Interviewer: What is the target, and where is the binder meant to sit?

Designer: It is the damage-inducible protein DinB from Paenibacillus. The site combines helices bearing several histidines, a short stretch of strand, and loops with aromatic residues and prolines.

Interviewer: The target sequence is: MLEMQSFIHRWNTHREVLHKLVDLNQEGLAEYKPWDGSMSYGELALHIAGSMEMFANTVIRGEFTPPQTKNEWTTMEDVRNLVHRYTESTSSLLASITEEQLQQEIALFGKTAPGFAILNMALDHEIHHKGQLFTFARVAGVSELPFFM

The starting design, a 92-residue minibinder, is: FDAAALLDKVAEAGKKGEDAIRAAVLDFFADKDDVIFKSFDYDTEYGGFTLATLIFEHDGRELNVNLVFEKDMQFDDPNALFAVDAQIDYAN

Predicted complex (target, then binder):
């Protein structure tokens, strides 16, 4: 079973690193794509933040809830600001999740799963993509990176 | 309606892009009685997700089809999308 205060602490640990990753001062990093067809660094950072919000909303509503925010950005400063807004929104959403919502079965990915399983998967997804961001930054030439947690 | 079957059907279409996704959903409903296509919306500005929203009319009610795709970072194809979820619900 999921204990929400422990979950939120784990999530904040990883989200704090995401903030450091969008604070990097490498010129051109936000639009950097390591290969044709990849997300850019900025797109990937926003995908991480937006996905957690989407999954939190899904758990609160008890049904699939598509992303509610369109990302409009051109600079790393824009990306940074949007990630901070996602963190504020998502923190509020996670704090509001009840035990009933954690136990409710939700149809997602062609299966049903309780809300707590969806939140665990959502954090796994954030950690997975954050690992990709570290690799993107390294390949882009960033020499100093934060610790991963 | 069977959202899991729809998800399976659009999974291959996601690898081919917007036109293939639209065609796959229309084909999924082509043999269903009294399902009338109304609109298709395709939006890639949702934080690395692509949303395809289709509206049909069925039995005088609005039938909403929502598809979520994620950019498939495992393949070189710049148009490839991984199908995340499919939802079929009446609006009311």
């Amino acid at each position: 079973m999921l204990e929400m205060q422990s979950f939120i602490h784990r999530w904040n640990t990883h989200r704090e690193v995401l903030h450091k990753l969008v604070d990097l001062n490498q010129e051109g990093l936000a639009e950097y794509k390591p290969w044709d067809g990849s997300m850019s660094y900025g797109e990937l950072a926003l995908h991480i933040a937006g996905s957690m919000e989407m999954f939190a909303n899904t758990v609160i509503r008890g049904e699939f809830t598509p992303p509610q925010t369109k990302n409009e950005w051109t600079t790393m400063e824009d990306v940074r600001n949007l990630v901070h807004r996602y963190t504020e929104s998502t923190s509020s959403l996670l704090a509001s999740i009840t035990e009933e919502q954690l136990q409710q079965e939700i149809a997602l990915f062609g299966k049903t799963a309780p809300g707590f399983a969806i939140l665990n998967m959502a954090l796994d997804h954030e950690i997975h993509h954050k690992g990709q961001l570290f690799t993107f930054a390294r390949v882009a030439g960033v020499s100093e990176l934060p610790f991963f947690m | 309606f069977d959202a899991a079957a729809l998800l399976d059907k659009v999974a291959e279409a996601g690898k081919k892009g917007e036109d293939a996704i639209r065609a796959a959903v229309l084909d999924f409903f082509a043999d269903k009685d009294d399902v009338i296509f109304k609109s298709f919306d395709y939006d890639t500005e949702y934080g690395g997700f692509t949303l395809a929203t289709l509206i049909f009319e069925h039995d005088g009610r609005e039938l909403n089809v929502n598809l979520v795709f994620e950019k498939d970072m495992q393949f070189d194809d710049p148009n490839a999308l991984f199908a995340v979820d499919a939802q079929i619900d009446y609006a009311n």

What kind of evidence do we have?

Designer: Every structure and every change in binding here is a computed prediction, and none is a measurement.

Interviewer: The binder's loop residue G48 only grazes the target's M39 and H47. How is binding affected by G48L?

Designer: Negatively, the prediction says, so the starting design stays. The mutant has no reliable modelled placement; perhaps the loop needs glycine's small size or flexibility.

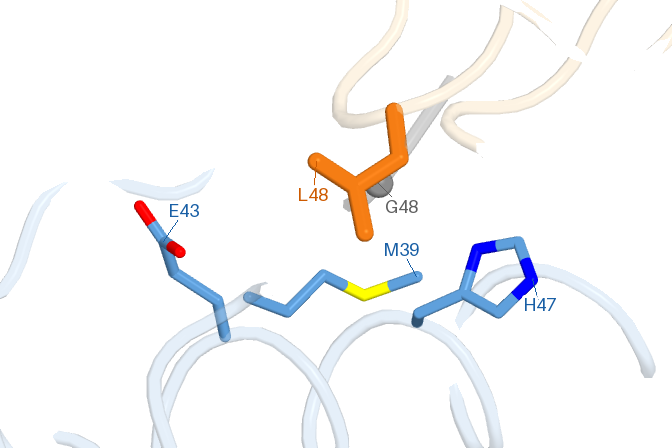
G48L beside target M39, E43 and H47, with the old side chain gray, the new one orange and target residues blue. Dashes in these pictures mark polar contacts in a single prediction; the discussion ignores those that don't recur across predictions.

Interviewer: On the binder's third strand, E70 hydrogen-bonds to target H47, H125 and H129. Its loop residue M73 rests against target W35, S38, M39 and F136. What would you expect from E70L+M73R?

Designer: Probably weaker binding, and no dependable pose emerges. Leucine cannot make those hydrogen bonds, and arginine brings charge to a largely nonpolar patch. Either could be responsible.

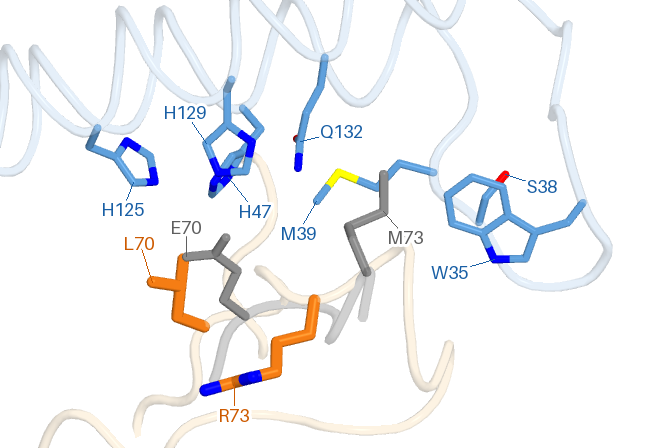
E70L+M73R with target W35, M39, H47, H125 and H129.

Interviewer: L51, on the binder's second strand, touches target P66 and P67, while V84, on its fourth, touches target F109. Is L51Y+V84T a gain, a loss or neutral?

Designer: A predicted loss, with the binder's position uncertain. Tyrosine may crowd the prolines, or threonine may suit the phenylalanine less well.

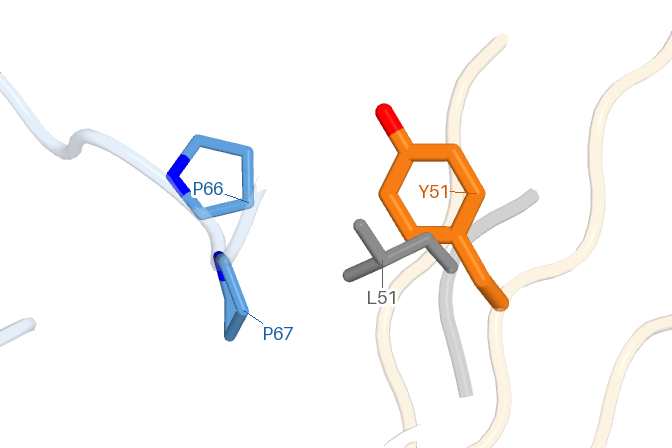
L51Y beside target P66 and P67.

Interviewer: V68, on the binder's third strand, lies against target F64. Is V68T an upgrade or a downgrade?

Designer: A large predicted upgrade, making this the best design so far. T68 still meets target F64, and binder V84 now joins it, while binder Q87 loses that contact and binder L51 leaves target P67. Threonine adds a hydroxyl at about valine's size, but the contacts don't explain so large a gain.

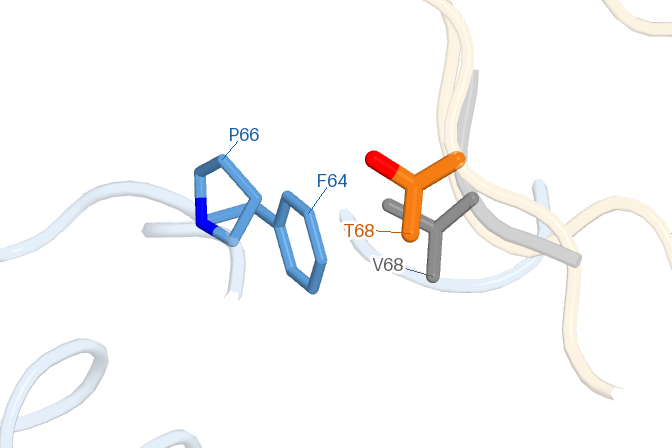
V68T beside target F64 and P66.

Interviewer: With T68 carried forward, binder E70 hydrogen-bonds to target H47 and H125. Its neighbour K71 bonds to the backbone of target G37 and leans on S38. Does E70K+K71L improve binding, or is it a liability?

Designer: It's a severe liability in the prediction, leaving no trustworthy pose. Reversing the charge beside the histidines and removing lysine's hydrogen bond could both contribute.

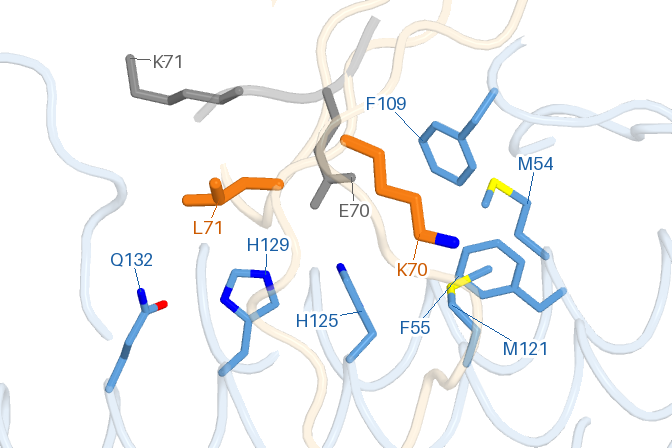
E70K+K71L laid onto the earlier design's pose, with target M54, F109, H125 and H129.

Interviewer: The binder's loop residue E45 rests against target K70. Would E45Y strengthen the grip?

Designer: No, the predicted grip weakens. Y45 keeps that contact and even adds a backbone hydrogen bond with target N71. Losing a negative charge near the target's lysine may outweigh it.

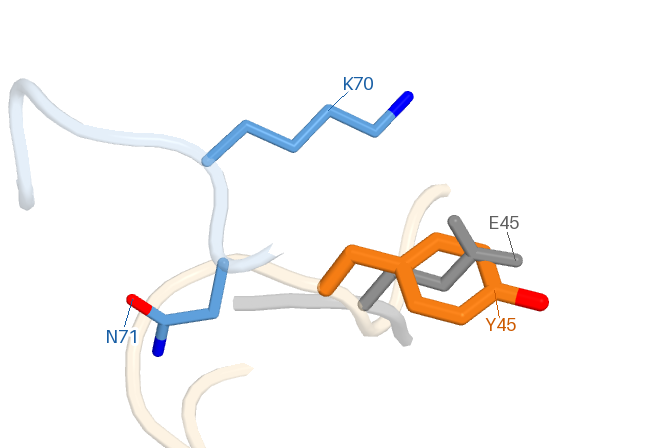
E45Y beside target K70 and N71.

Interviewer: Return to binder K71, which contacts target G37 and S38. How is binding affected by K71L alone?

Designer: Very negatively, as computed, with no convincing placement. This mutation is damaging even with binder E70 intact, plausibly because leucine's side chain cannot donate a hydrogen bond to the target's backbone.

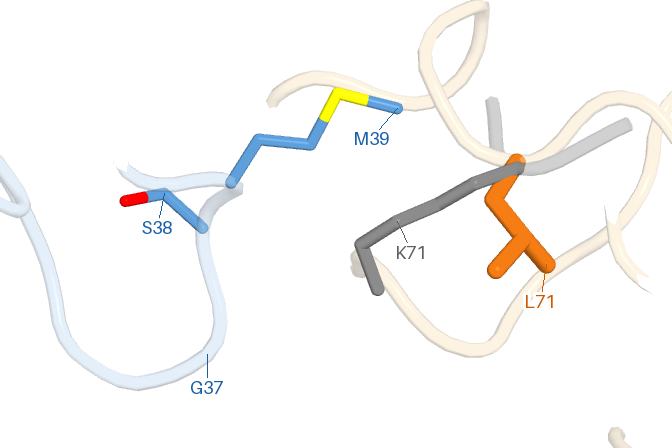
K71L beside target G37, S38 and M39.

Interviewer: Y46, in a binder loop, lies across target P67, T69 and K70. What would you expect Y46Q to do?

Designer: Probably weaken binding greatly. The modelled pose becomes unreliable, which suggests this target loop needs the broad face of a ring, something glutamine lacks.

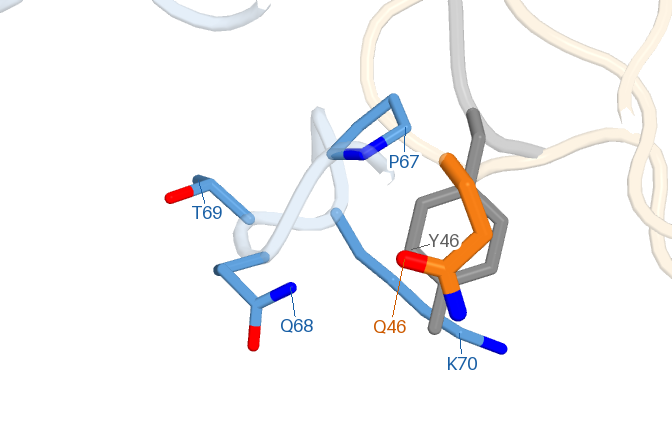
Y46Q with target P67, Q68, T69 and K70.

Interviewer: L7, in the binder's first helix, scarcely reaches target F109 and G110, and D85, on its fourth strand, touches target F64. Label L7F+D85N as gain, loss or neutral.

Designer: A predicted gain, and both mutations are carried forward. F7 settles against target F109 and G110, binder F82 also meets that phenylalanine, and N85 stays on target F64. The larger ring may fill a gap, and removing a charge beside an aromatic residue may help, but their shares can't be separated.

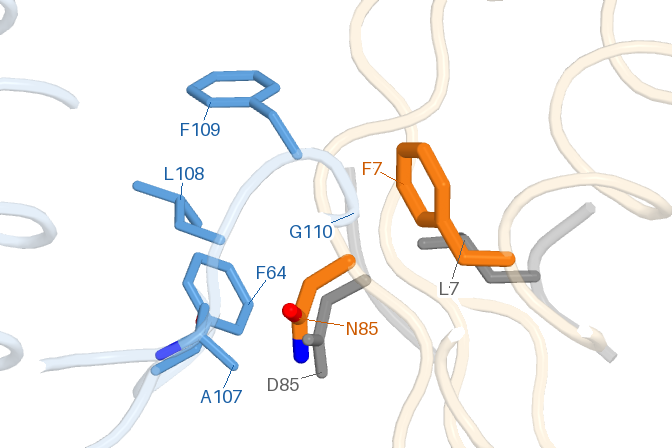
L7F+D85N with target F64, A107, L108, F109 and G110.

Interviewer: The binder's loop residue G47 hydrogen-bonds through its backbone to target H47. Is G47Q an upgrade or a downgrade?

Designer: Neither; it is computed as a sideways move and isn't kept. Q47 retains that bond, touches target P67 and hydrogen-bonds to target T69 and Y86, while binder Y46 gains contact with target Q68. However, binder E45 leaves target K70 and approaches target E43, where repulsion may cancel the benefit.

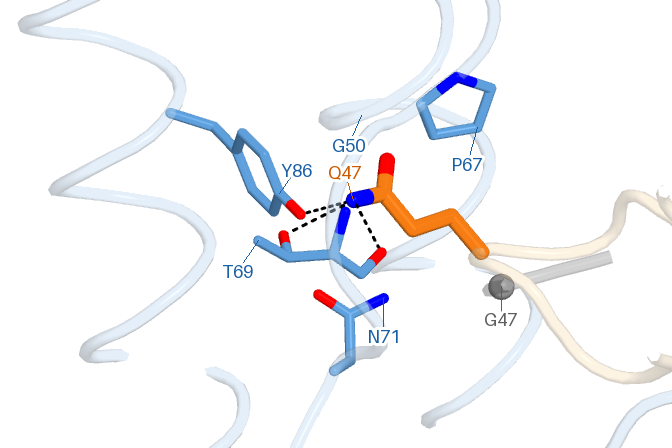
G47Q with target P67, T69, N71 and Y86.

Interviewer: Binder K71 still bonds to target G37, and binder M73 nestles among target W35, S38, M39, L44 and F136. Is K71I+M73D an improvement or a liability?

Designer: A major predicted liability, without a credible pose. Isoleucine removes the hydrogen bond donor, as leucine does, and aspartate is probably costly to bury among nonpolar residues. The effect of M73D alone is unknown.

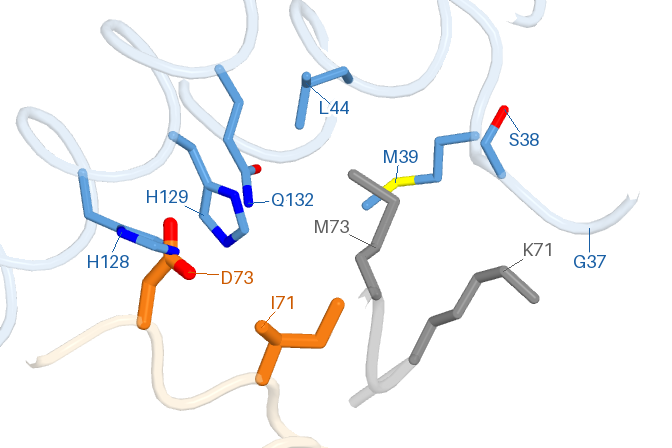
K71I+M73D laid onto the earlier design's pose, with target G37, S38, M39 and L44.

Interviewer: Binder F7 sits against target F109 and G110, and binder L51 against target P67. Would F7I+L51E tighten the hold?

Designer: No, the modelled hold is far weaker. Both new side chains only brush the target, and binder Q87 loses a hydrogen bond to the backbone of target F64. Binder E45 and P78 pick up target N71 and G37 respectively, but that apparently cannot replace the lost nonpolar packing.

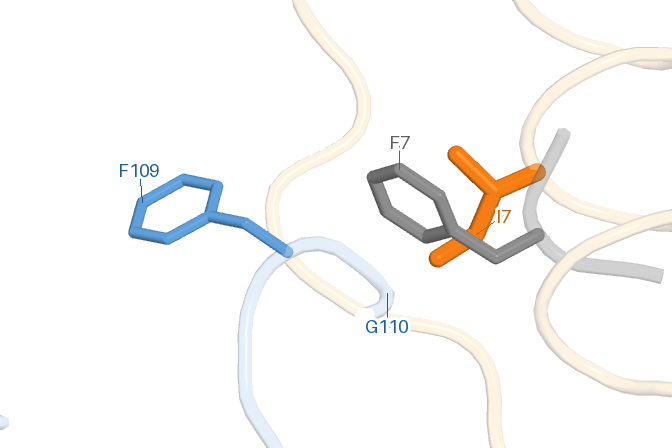
F7I beside target F109 and G110.

Interviewer: Binder E45 touches target K70, while A83, on the binder's fourth strand, just skims target F109. How does E45L+A83T affect binding?

Designer: Very negatively, by prediction, and the binder can't be placed with confidence. Losing the acid may hurt, as suspected for E45Y, or threonine may crowd the target's phenylalanine.

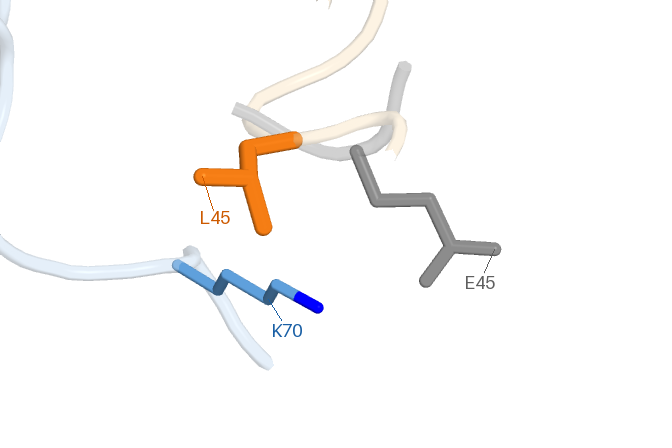
E45L laid onto the earlier design's pose, beside target K70.

Interviewer: Binder T68 lies against target F64. What, if anything, should T68I do to binding?

Designer: Probably weaken it, although I68 reaches target P67 as well as F64. Threonine outperforms both valine and isoleucine, so polarity may matter more here than extra contact.

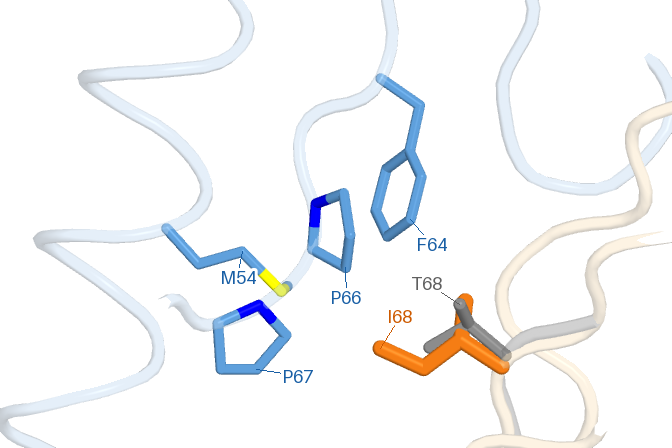
T68I with target M54, F64, P66 and P67.

Interviewer: Binder G47 has its backbone bond to target H47, and D89, on the binder's fourth strand, has no lasting target contact. Is G47T+D89K a gain, a loss or neutral?

Designer: A computed gain, giving a new best design so far. T47 keeps the backbone bond, fits against target E43, L46 and H47, and hydrogen-bonds to target N71. K89 forms a salt bridge with target E63, and binder L51 gains contact with target P66. The snug threonine, the charge pairing or both could account for it.

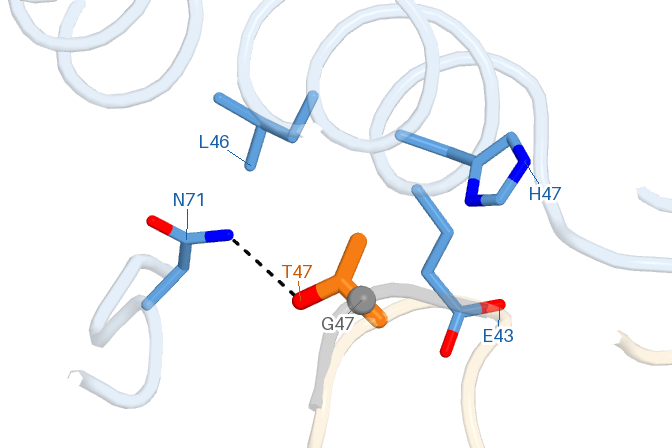
G47T with target E43, L46, H47 and N71.

Interviewer: Binder T47 now touches target E43, L46, H47 and N71, and binder Y46 covers target P67, T69 and K70. Is Y46Q+T47W an upgrade or a downgrade?

Designer: A steep predicted downgrade. W47 spreads over target L46, H47, G50, P67, T69 and N71, but Q46 hardly reaches the tyrosine's partners, and binder E45 and L51 lose contacts. Y46Q alone is very damaging in an earlier design, so tryptophan need not be at fault, though it offers no rescue.

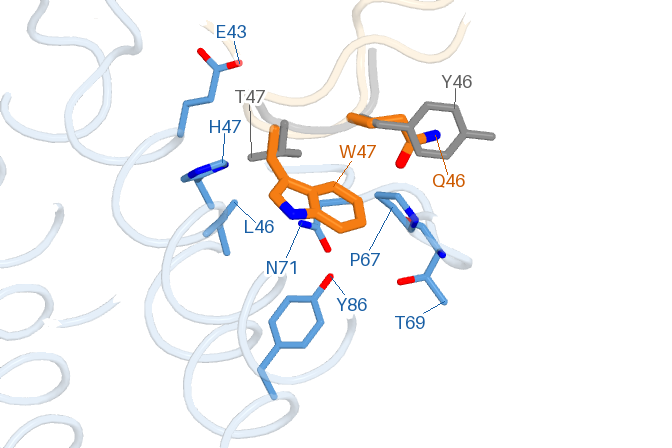
Y46Q+T47W with target L46, H47, P67, T69 and N71.

Interviewer: F49, on the binder's second strand, presses against target H47, S51, M54 and P67. Does F49Y improve binding, or is it a liability?

Designer: Neither; it's predicted to be neutral, and phenylalanine stays. Y49 preserves those contacts and adds a hydrogen bond to target S51, which may merely repay the cost of taking its hydroxyl out of water.

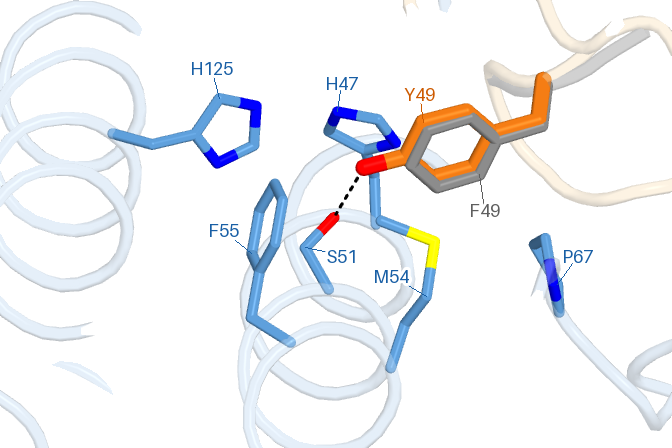
F49Y with target H47, S51, M54 and P67.

Interviewer: Which design is best overall?

Designer: The one carrying L7F+G47T+V68T+D85N+D89K. It is predicted to bind far better than the start, with a confidently modelled interface.

Its sequence is: FDAAALFDKVAEAGKKGEDAIRAAVLDFFADKDDVIFKSFDYDTEYTGFTLATLIFEHDGRELNVNLTFEKDMQFDDPNALFAVNAQIKYAN

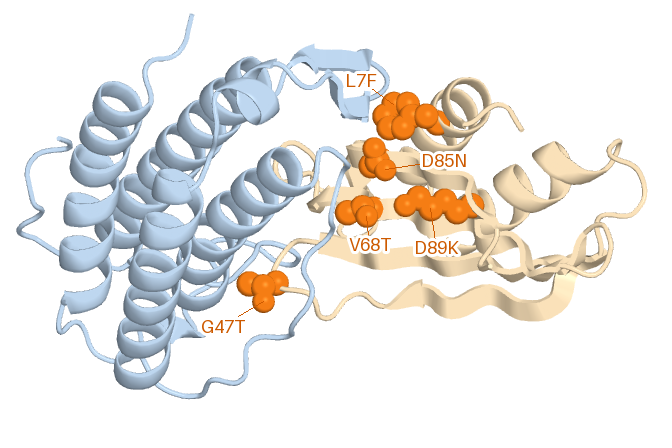
The whole final complex, with the target pale blue, the binder pale orange and the side chains that differ from the start as orange spheres.

Interviewer: What does this target want from a binder?

Designer: The predictions favor polar anchors with close packing around them. The binder's acidic E70 faces target H47, H125 and H129, and its K71 donates a hydrogen bond to the backbone of target G37. For packing, they favor an aromatic Y46 against the target loop around P67, phenylalanine or tyrosine at binder position 49, and nonpolar L51 and M73 against target P66 and the W35 patch respectively. The clearest single gain is the binder's small, polar T68 beside target F64.

They also favor binder F7 on target F109 together with a neutral N85, which in the final model bonds to the backbone of target A107. The binder's compact T47 is favored together with K89 opposite target E63. Those gains are established only as pairs.

What they disfavor is stripping away the polar anchors, trading the ring at binder position 46 for glutamine, putting leucine at 48, or replacing the acid at 45 with tyrosine. Extra contacts alone are a poor guide, since several mutants add them with no predicted gain in binding.